Side-chain replacements in a nanobody against a PadR-domain protein

The starting nanobody covered a surface formed by an N-terminal loop, a central helix end and loop, and one face of a long C-terminal helix. This surface belonged to the target, a PadR N-terminal domain-containing transcription regulator from Actinomycetes. All structures and effects described here were predicted by computation rather than measured, and actual binding could differ.

Target sequence: MAANANGPKGTPQTVAVLRALLDSSTGEMYGTEICAAAGLASGTIHPILARLEGLGWLDSRWEDINPQERGRPRRRYYSLSTQGAESARVLVEQADERRARLQAMRPGLAGGAI

Starting nanobody: DVQLQASGGGSVQAGGSLRLSCVASQNIDNFEFIGWYRQVPGSQRERVALIILDFEVYAGSVEGRFTISRDNAKNSIYLQMNNLKPEDSAVYYCRALDETAYWGQGTQVTVSS

Co-folded model of the target and the binder:
């Protein structure tokens, strides 16, 4: 396994990162945007991004700016490769279908409960 | 470059079972997207059952009747198809995905009423 040292690969956090990238209006996002969209901390998303990039499911690029002129560090932007987008669509669709089934079975529990 | 060879298709009556096998030419431990698609002539290929990372994903039309599995020691992917229906008739293809997408040769499944 390319990422064979650690626990389960198919985690809700991984799906959240894939969903964030799939839903991106520009087609790419940098780390802080991914954290916000996925609802995850930087320490959680960076191992996920590294694993997905190692699989060839993400591409990345550095921003082309002079940090001194902009007063901030360069951002690293991530985007889904063709293969990554295919995987993300399947996983996100399954997650959405599962949520819809749970809502149909237990509407108050799944989203409306107080 | 990975070669995938699918087998196990055939003709059965409705309600019957078949088990499809797909053997890869190399180790599949590193493939995190693998599974089965099917195609009826004149239509596009549709997803049937996939293992993506640790998730098993099924098309709604086969959920509860089909079971996907993998045996990494044998470099193989399986599809157990139970309670087959005429609408399951199609050519079944296995697929594996890393940086490149690989397709197997199809195996015909024909379910007669």
């Amino acid at each position: 396994m390319a990422a064979n040292a650690n626990g389960p690969k198919g985690t809700p956090q991984t799906v959240a990162v894939l969903r964030a990238l799939l839903d991106s209006s520009t087609g790419e996002m940098y780390g802080t945007e991914i954290c916000a969209a996925a609802g995850l901390a930087s320490g959680t998303i960076h191992p996920i991004l590294a694993r997905l990039e190692g699989l060839g499911w993400l591409d990345s690029r550095w921003e082309d700016i002079n940090p001194q002129e902009r007063g901030r560090p360069r951002r690293r932007y991530y985007s889904l490769s063709t293969q990554g987008a295919e995987s993300a669509r399947v996983l996100v669709e399954q997650a959405d279908e599962r949520r819809a089934r749970l809502q149909a079975m237990r509407p108050g529990l799944a989203g409306g409960a107080i | 470059d990975v070669q995938l060879q699918a087998s196990g298709g055939g003709s059965v009556q409705a309600g019957g079972s078949l088990r499809l096998s797909c053997v890869a030419s190399q180790n599949i431990d590193n493939f995190e997207f693998i599974g089965w698609y099917r195609q009826v002539p004149g239509s596009q290929r549709e997803r049937v059952a996939l293992i993506i990372l640790d998730f098993e994903v099924y098309a709604g039309s086969v959920e509860g009747r089909f079971t996907i599995s993998r045996d990494n020691a044998k470099n193989s992917i399986y599809l157990q198809m139970n309670n087959l229906k005429p609408e399951d008739s199609a050519v079944y293809y296995c697929r594996a995905l890393d940086e490149t997408a690989y397709w197997g040769q199809g195996t015909q499944v024909t379910v007669s009423s």

Residues were numbered sequentially along each chain, without an antibody numbering scheme. The binder's CDR2 lay against target Lys9, Trp57, Val90 and Leu91, with CDR1 beside target Leu55 and Glu86, and CDR3 near target Gln83. All replacements were in the binder. Each variant was made from, and compared with, the best design up to that point, called the working design.

Variant 1. Changing glutamate 32 to tryptophan in CDR1 and leucine 97 to glutamine in CDR3 gave a large predicted loss. Glu32 had formed a salt bridge with target Lys9 and lain against target Leu55 and Trp57, while Leu97 had rested on target Gln83. The variant could not be placed reliably on the target, so its new contacts were unknown. The bulky indole may have lacked room.

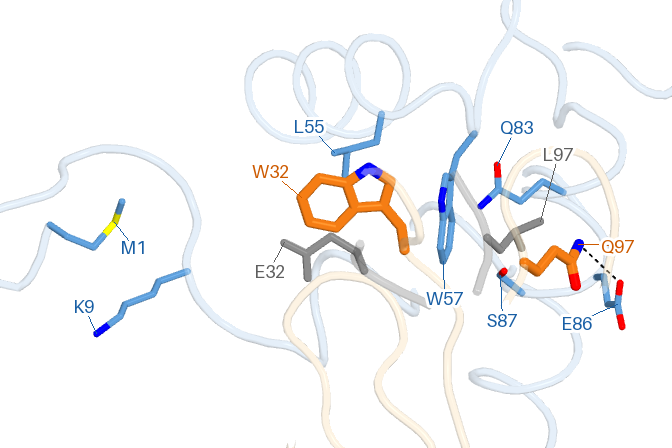
Glutamate 32 to tryptophan and leucine 97 to glutamine near target Lys9, Leu55, Trp57 and Gln83, with old side chains gray, new ones orange and target residues blue. Only one of the repeated predictions is pictured each time, with dashes for its possible hydrogen bonds; some don't hold up in repeat predictions, and the text doesn't count them.

Variant 2. With glutamate 32 to arginine and leucine 97 to proline, binding was predicted to be much weaker. No dependable binding geometry emerged. Arginine would have brought positive charge toward target Lys9, and proline could have bent CDR3 away from target Gln83.

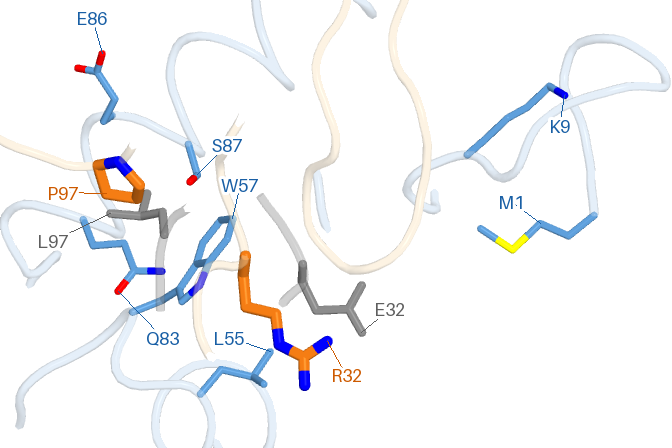
Glutamate 32 to arginine and leucine 97 to proline, with target Lys9, Leu55, Trp57 and Gln83.

Variant 3. Two CDR2 replacements, isoleucine 52 to leucine and leucine 53 to phenylalanine, produced a large predicted loss. Ile52 had sat against target Trp57, Val90 and Leu91, and Leu53 against target Lys9 and Trp57. The modelled complex became uncertain although both positions stayed hydrophobic, which suggested that shape mattered here.

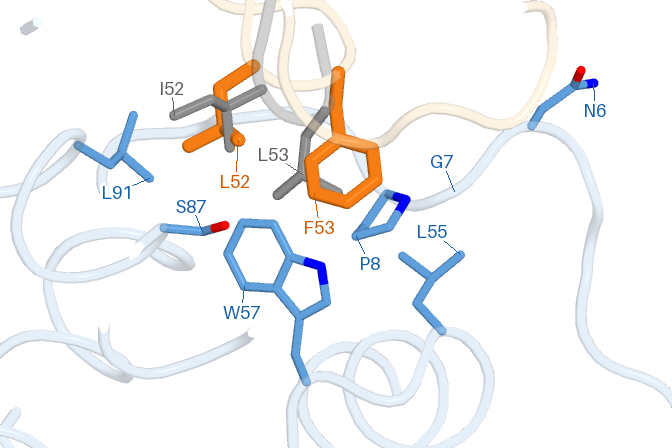
Isoleucine 52 to leucine and leucine 53 to phenylalanine, with target Leu55, Trp57 and Leu91.

Variant 4. Phenylalanine 33 to asparagine in CDR1, combined with arginine 95 to valine in CDR3, was predicted to bind far more weakly. Phe33 had covered target Glu86 and Ser87, and Arg95 had paired with the charge of that same glutamate. Removing both ring and charge plausibly undermined the hold on the C-terminal helix, and the binder's position was left unresolved.

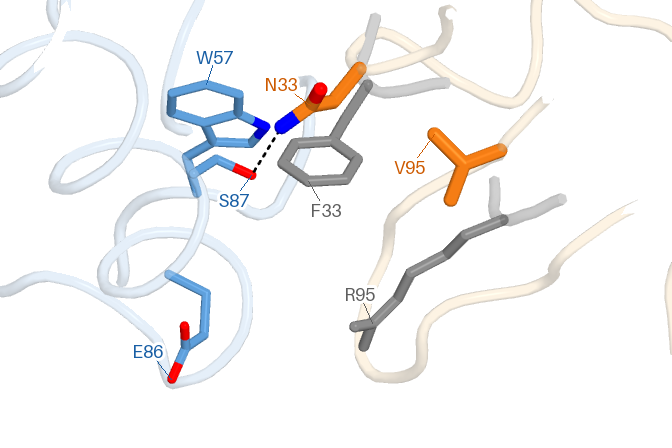
Phenylalanine 33 to asparagine and arginine 95 to valine, with target Trp57, Glu86 and Ser87.

Variant 5. Asparagine 30 to threonine in CDR1 and glutamate 99 to arginine in CDR3 brought a predicted gain. Residue 30 only grazed target Leu55, before and after. Arg99 kept the hydrogen bond from its own backbone to target Gln83, and also lay on target Gly56 and hydrogen-bonded to the backbone of target Gly54. Its long reach was the likelier source of the gain. This variant became the working design.

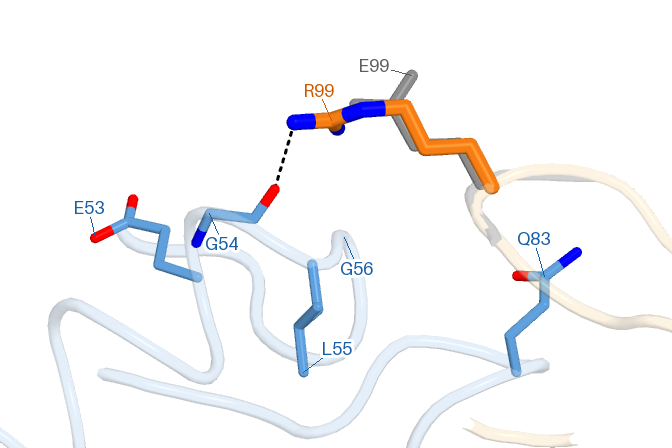
Glutamate 99 to arginine, with target Gly54, Gly56 and Gln83.

Variant 6. A variant carrying leucine 53 to valine and arginine 99 to histidine showed a large predicted loss. Leu53 had contacted target Lys9 and Trp57 and shared a main-chain hydrogen bond with target Gly10. No credible complex was obtained. Both new side chains were shorter, and histidine, being mostly uncharged, was probably a poor substitute for arginine at target Gly54 and Gly56.

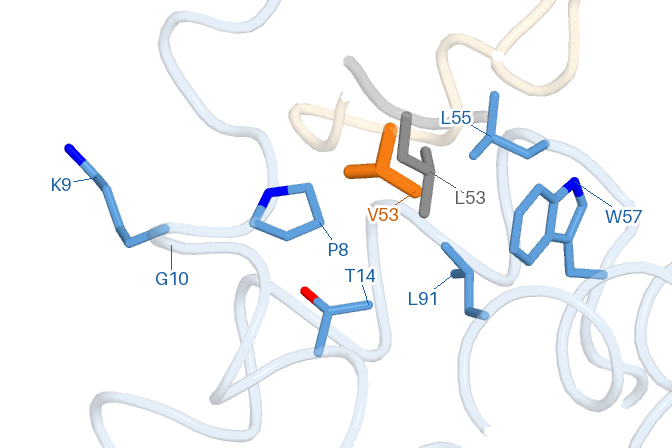
Leucine 53 to valine, with target Lys9, Gly10 and Trp57.

Variant 7. Glutamate 32 to glycine, isoleucine 52 to valine and, in CDR3, threonine 100 to arginine were together predicted to tighten binding. Gly32 gave up the salt bridge to target Lys9 and only brushed target Leu55 and Trp57. Val52 kept the isoleucine's contacts and added target Ser87, while residue 100 stayed peripheral. Binder Leu53 now reached target Leu91, although binder Arg47 left target Val90 and binder Phe55 left target Val15. Smaller side chains may have let CDR2 settle more favorably. All three replacements were carried forward.

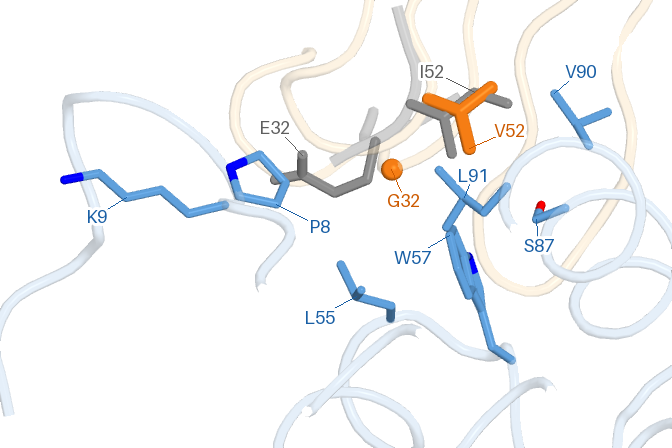
Glutamate 32 to glycine and isoleucine 52 to valine, with target Lys9, Trp57, Ser87, Val90 and Leu91.

Variant 8. Glycine 32 to valine, aspartate 98 to tryptophan and arginine 100 to methionine led to a large predicted loss. Val32 pressed on target Leu55 and Trp57, the backbone of Trp98 bonded to target Gln83, and Met100 made no lasting contact. Binder Phe33 and Arg47 gained target Val90, but binder Val52, Phe55 and Arg99 lost target Val90, Leu91 and Gly56, respectively. The added bulk appeared to have displaced more useful contacts.

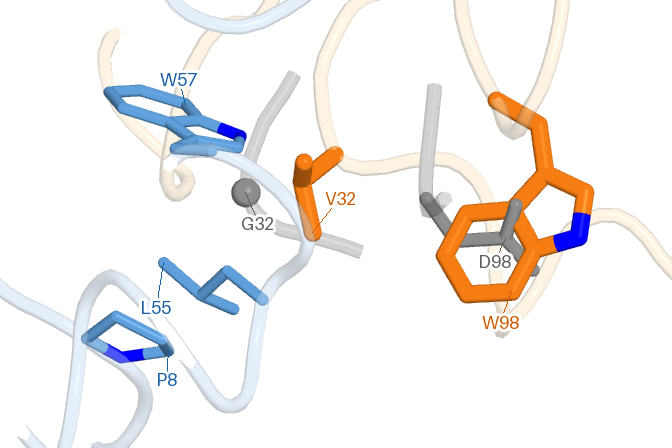
Glycine 32 to valine and aspartate 98 to tryptophan, with target Pro8, Leu55 and Trp57.

Variant 9. After leucine 53 to alanine and arginine 95 to glutamate, predicted binding fell sharply. The binder had no well-defined placement. Alanine could hardly have filled the space Leu53 occupied among target Lys9, Gly10, Trp57 and Leu91, and Glu95 would have faced target Glu86 with a like charge.

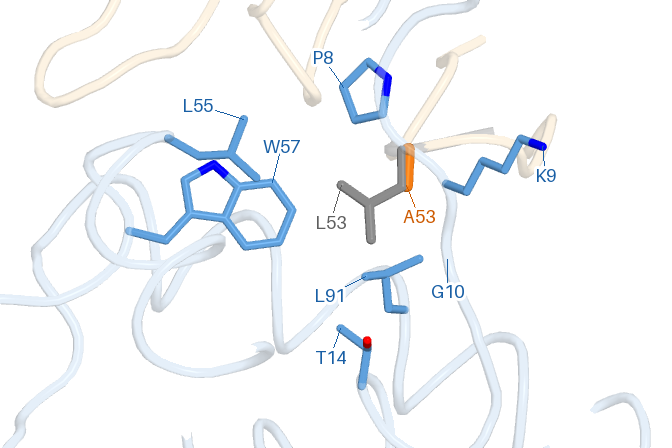
Leucine 53 to alanine, overlaid on the earlier design's pose, with target Lys9, Gly10, Trp57 and Leu91.

Variant 10. The CDR3 pair leucine 97 to isoleucine and alanine 101 to serine yielded a predicted gain. Ile97 lay on target Gln83 as leucine had, and residue 101 still only skimmed it. Binder Phe33 exchanged target Glu86 for Val90, while binder Tyr37 lost its hydrogen bond to target Glu86 and binder Leu50 lost target Val90. These contacts did not explain the gain. Both replacements entered the working design.

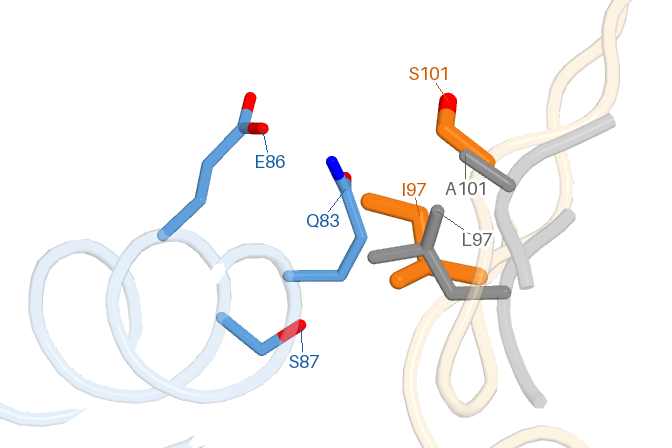
Leucine 97 to isoleucine and alanine 101 to serine, with target Gln83, Glu86 and Ser87.

Variant 11. Glycine 32 to alanine with arginine 99 to lysine was predicted to bind much more weakly. By this stage, Arg99 lay on target Gly56, hydrogen-bonded to the backbone of target Leu58 and formed a salt bridge with target Asp59. Lys99 kept only the Gly56 contact, suggesting that charge alone could not replace the branched guanidinium group. Ala32 added contact with target Leu55 and Trp57, and may also have contributed to the loss.

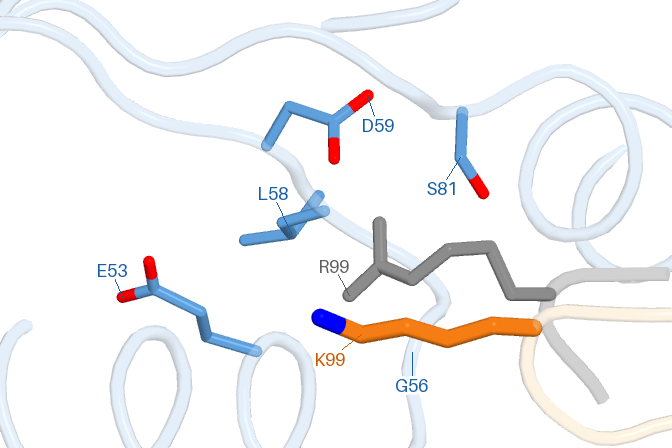
Arginine 99 to lysine, with target Gly56, Leu58 and Asp59.

Variant 12. Leucine 53 to tryptophan and arginine 95 to leucine caused a large predicted loss. The complex was too uncertain to assign contacts. Tryptophan may have overfilled the site between target Lys9 and Trp57, and Leu95 could not pair with the charge of target Glu86.

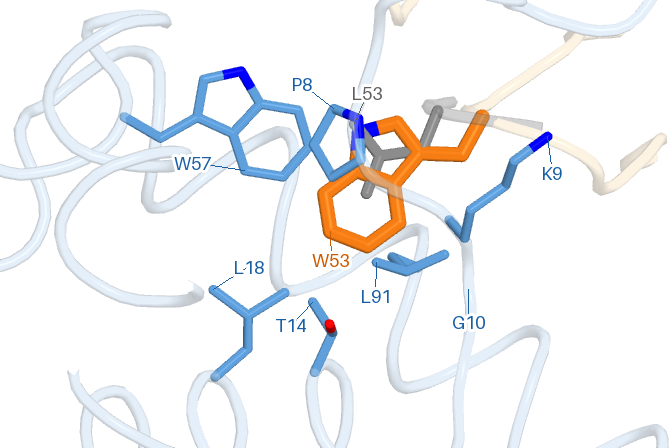
Leucine 53 to tryptophan, with target Lys9, Gly10, Trp57 and Leu91.

Variant 13. With phenylalanine 33 to alanine, aspartate 98 to arginine and arginine 99 to tyrosine, much weaker binding was expected. Ala33 lost target Val90 and scarcely reached target Ser87. Tyr99 stayed on target Gly56 and bonded to the backbone of target Gly54, but lacked the links to target Leu58 and Asp59. Arg98 settled on target Leu55, binder Arg47 and Val57 reached target Val90, and binder Val52 reached target Ser87, apparently without compensating.

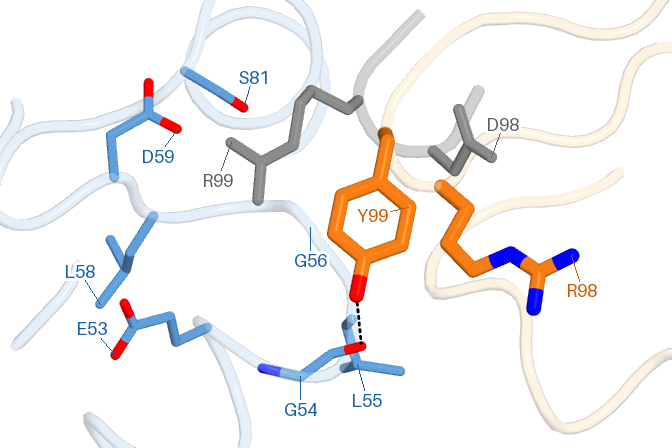
Aspartate 98 to arginine and arginine 99 to tyrosine, with target Gly54, Leu55, Gly56, Leu58 and Asp59.

Variant 14. Phenylalanine 33 to tyrosine and leucine 53 to phenylalanine left predicted binding essentially unchanged. Tyr33 preserved the contacts with target Ser87 and Val90. Phe53 kept the leucine's partners and added target Pro8 and Leu55, while binder Phe55 lost target Gly10. The loss in variant 3 might therefore have reflected Leu52 or the different surrounding residues. The working design was retained.

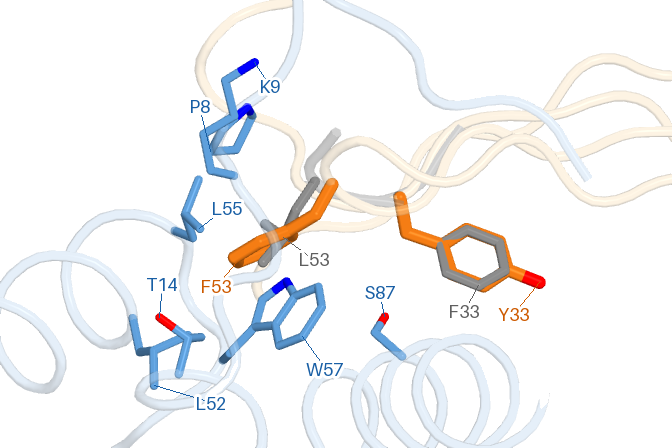
Phenylalanine 33 to tyrosine and leucine 53 to phenylalanine, with target Pro8, Lys9, Leu55, Trp57 and Ser87.

Variant 15. In CDR1, aspartate 29 to asparagine and glycine 32 to lysine resulted in a large predicted loss. No reliable arrangement of the two chains was found. Since Asp29 had made no persistent target contact, the likelier cause was a long, positive side chain beside target Leu55 and Trp57, near target Lys9.

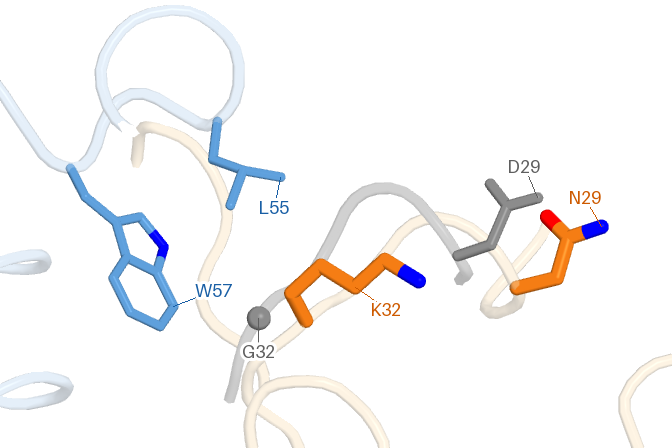
Aspartate 29 to asparagine and glycine 32 to lysine, with target Leu55 and Trp57.

Variant 16. Aspartate 29 to proline, glycine 32 to serine and serine 101 to glycine were predicted to weaken binding greatly. Residues 29 and 101 remained peripheral. Ser32 lay against target Leu55 and Trp57 and hydrogen-bonded to the latter. Binder Phe33 and Tyr37 regained target Glu86, and binder Arg47 regained target Val90, but binder Arg99 lost its salt bridge to target Asp59. That break, or altered loop shape, may have outweighed the additions.

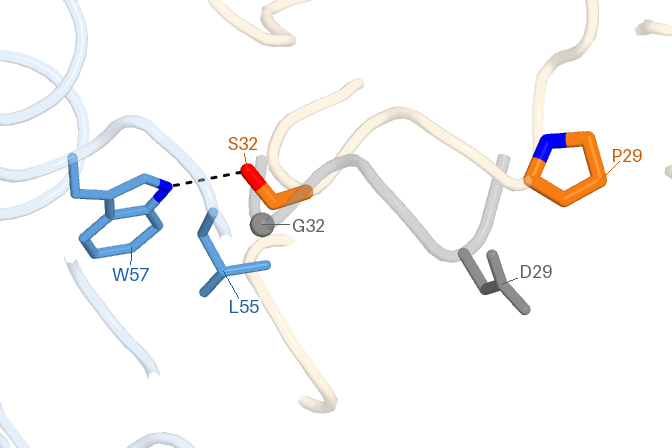
Aspartate 29 to proline and glycine 32 to serine, with target Leu55 and Trp57.

Variant 17. Phenylalanine 55 to aspartate in CDR2, with arginine 99 to phenylalanine and arginine 100 to lysine, gave a large predicted loss. Binder Phe55 had nestled among target Gly10, Leu91, Gln94, Ala95 and Arg98, whereas Asp55 made only a salt bridge to that arginine. Phe99 kept only target Gly56, and residue 100 remained marginal. The new ion pair seemed insufficient to offset the lost packing and polar bonds.

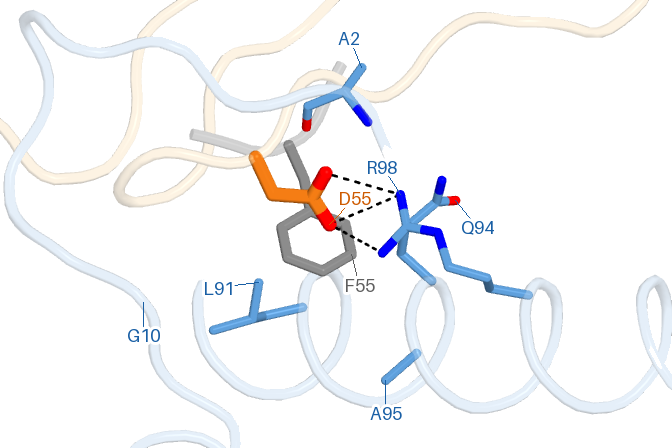
Phenylalanine 55 to aspartate, with target Gly10, Leu91, Gln94, Ala95 and Arg98.

Variant 18. The combination of glycine 32 to arginine, leucine 53 to valine and serine 101 to arginine was predicted to bind far more weakly. The binder's placement was again uncertain. Arg32 may have crowded target Leu55 and Trp57, and Val53 may have underfilled the neighboring site. Ser101 had offered little contact to lose.

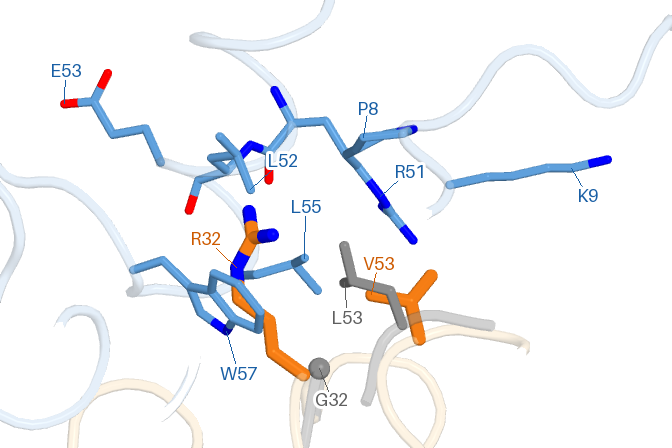
Glycine 32 to arginine and leucine 53 to valine, overlaid on the earlier design's pose, with target Lys9, Leu55 and Trp57.

The best design overall was variant 10, which carried Thr30, Gly32, Val52, Ile97, Arg99, Arg100 and Ser101 in place of the starting residues. It was predicted to bind much more tightly than the starting nanobody, with a confidently modelled interface.

Final nanobody: DVQLQASGGGSVQAGGSLRLSCVASQNIDTFGFIGWYRQVPGSQRERVALIVLDFEVYAGSVEGRFTISRDNAKNSIYLQMNNLKPEDSAVYYCRAIDRRSYWGQGTQVTVSS

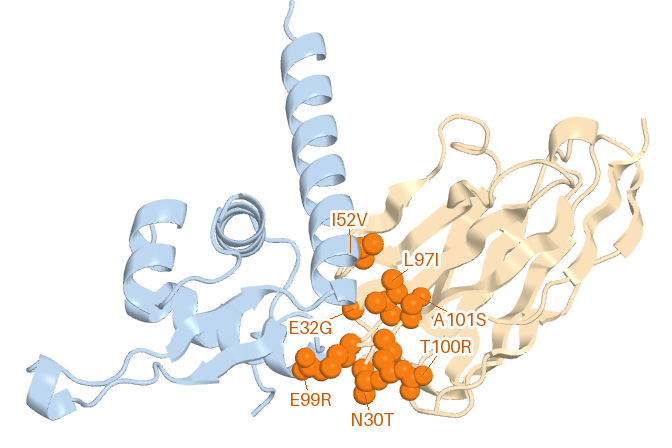
The whole final complex, with the target pale blue, the binder pale orange and side chains that differ from the start as orange spheres.

Because replacements were always made in combination, the preferences at single positions remained inferences. The predictions favored a hydrophobic CDR2 over target Trp57 and Leu91, with compact valine at binder position 52 and leucine, or possibly phenylalanine, at 53. Binder Phe55 extended this patch toward target Gln94 and Ala95, flanked by binder Asp54 at target Lys9 and Gly10 and binder Val57 at target Gln94. An aromatic ring at binder position 33 suited target Ser87 and Val90, and isoleucine at 97 suited target Gln83. Around this core, binder Arg47, Arg95 and Arg99 paired with target Glu93, Glu86 and Asp59, respectively.

The predictions argued against replacing binder Arg95 or Arg99, even with lysine at 99, against removing the rings at 33 and 55, and against shortening residue 53 or enlarging it to tryptophan. They also favored leaving binder position 32 as glycine, since every later variant that restored a side chain there showed a large predicted loss, even when it added contacts.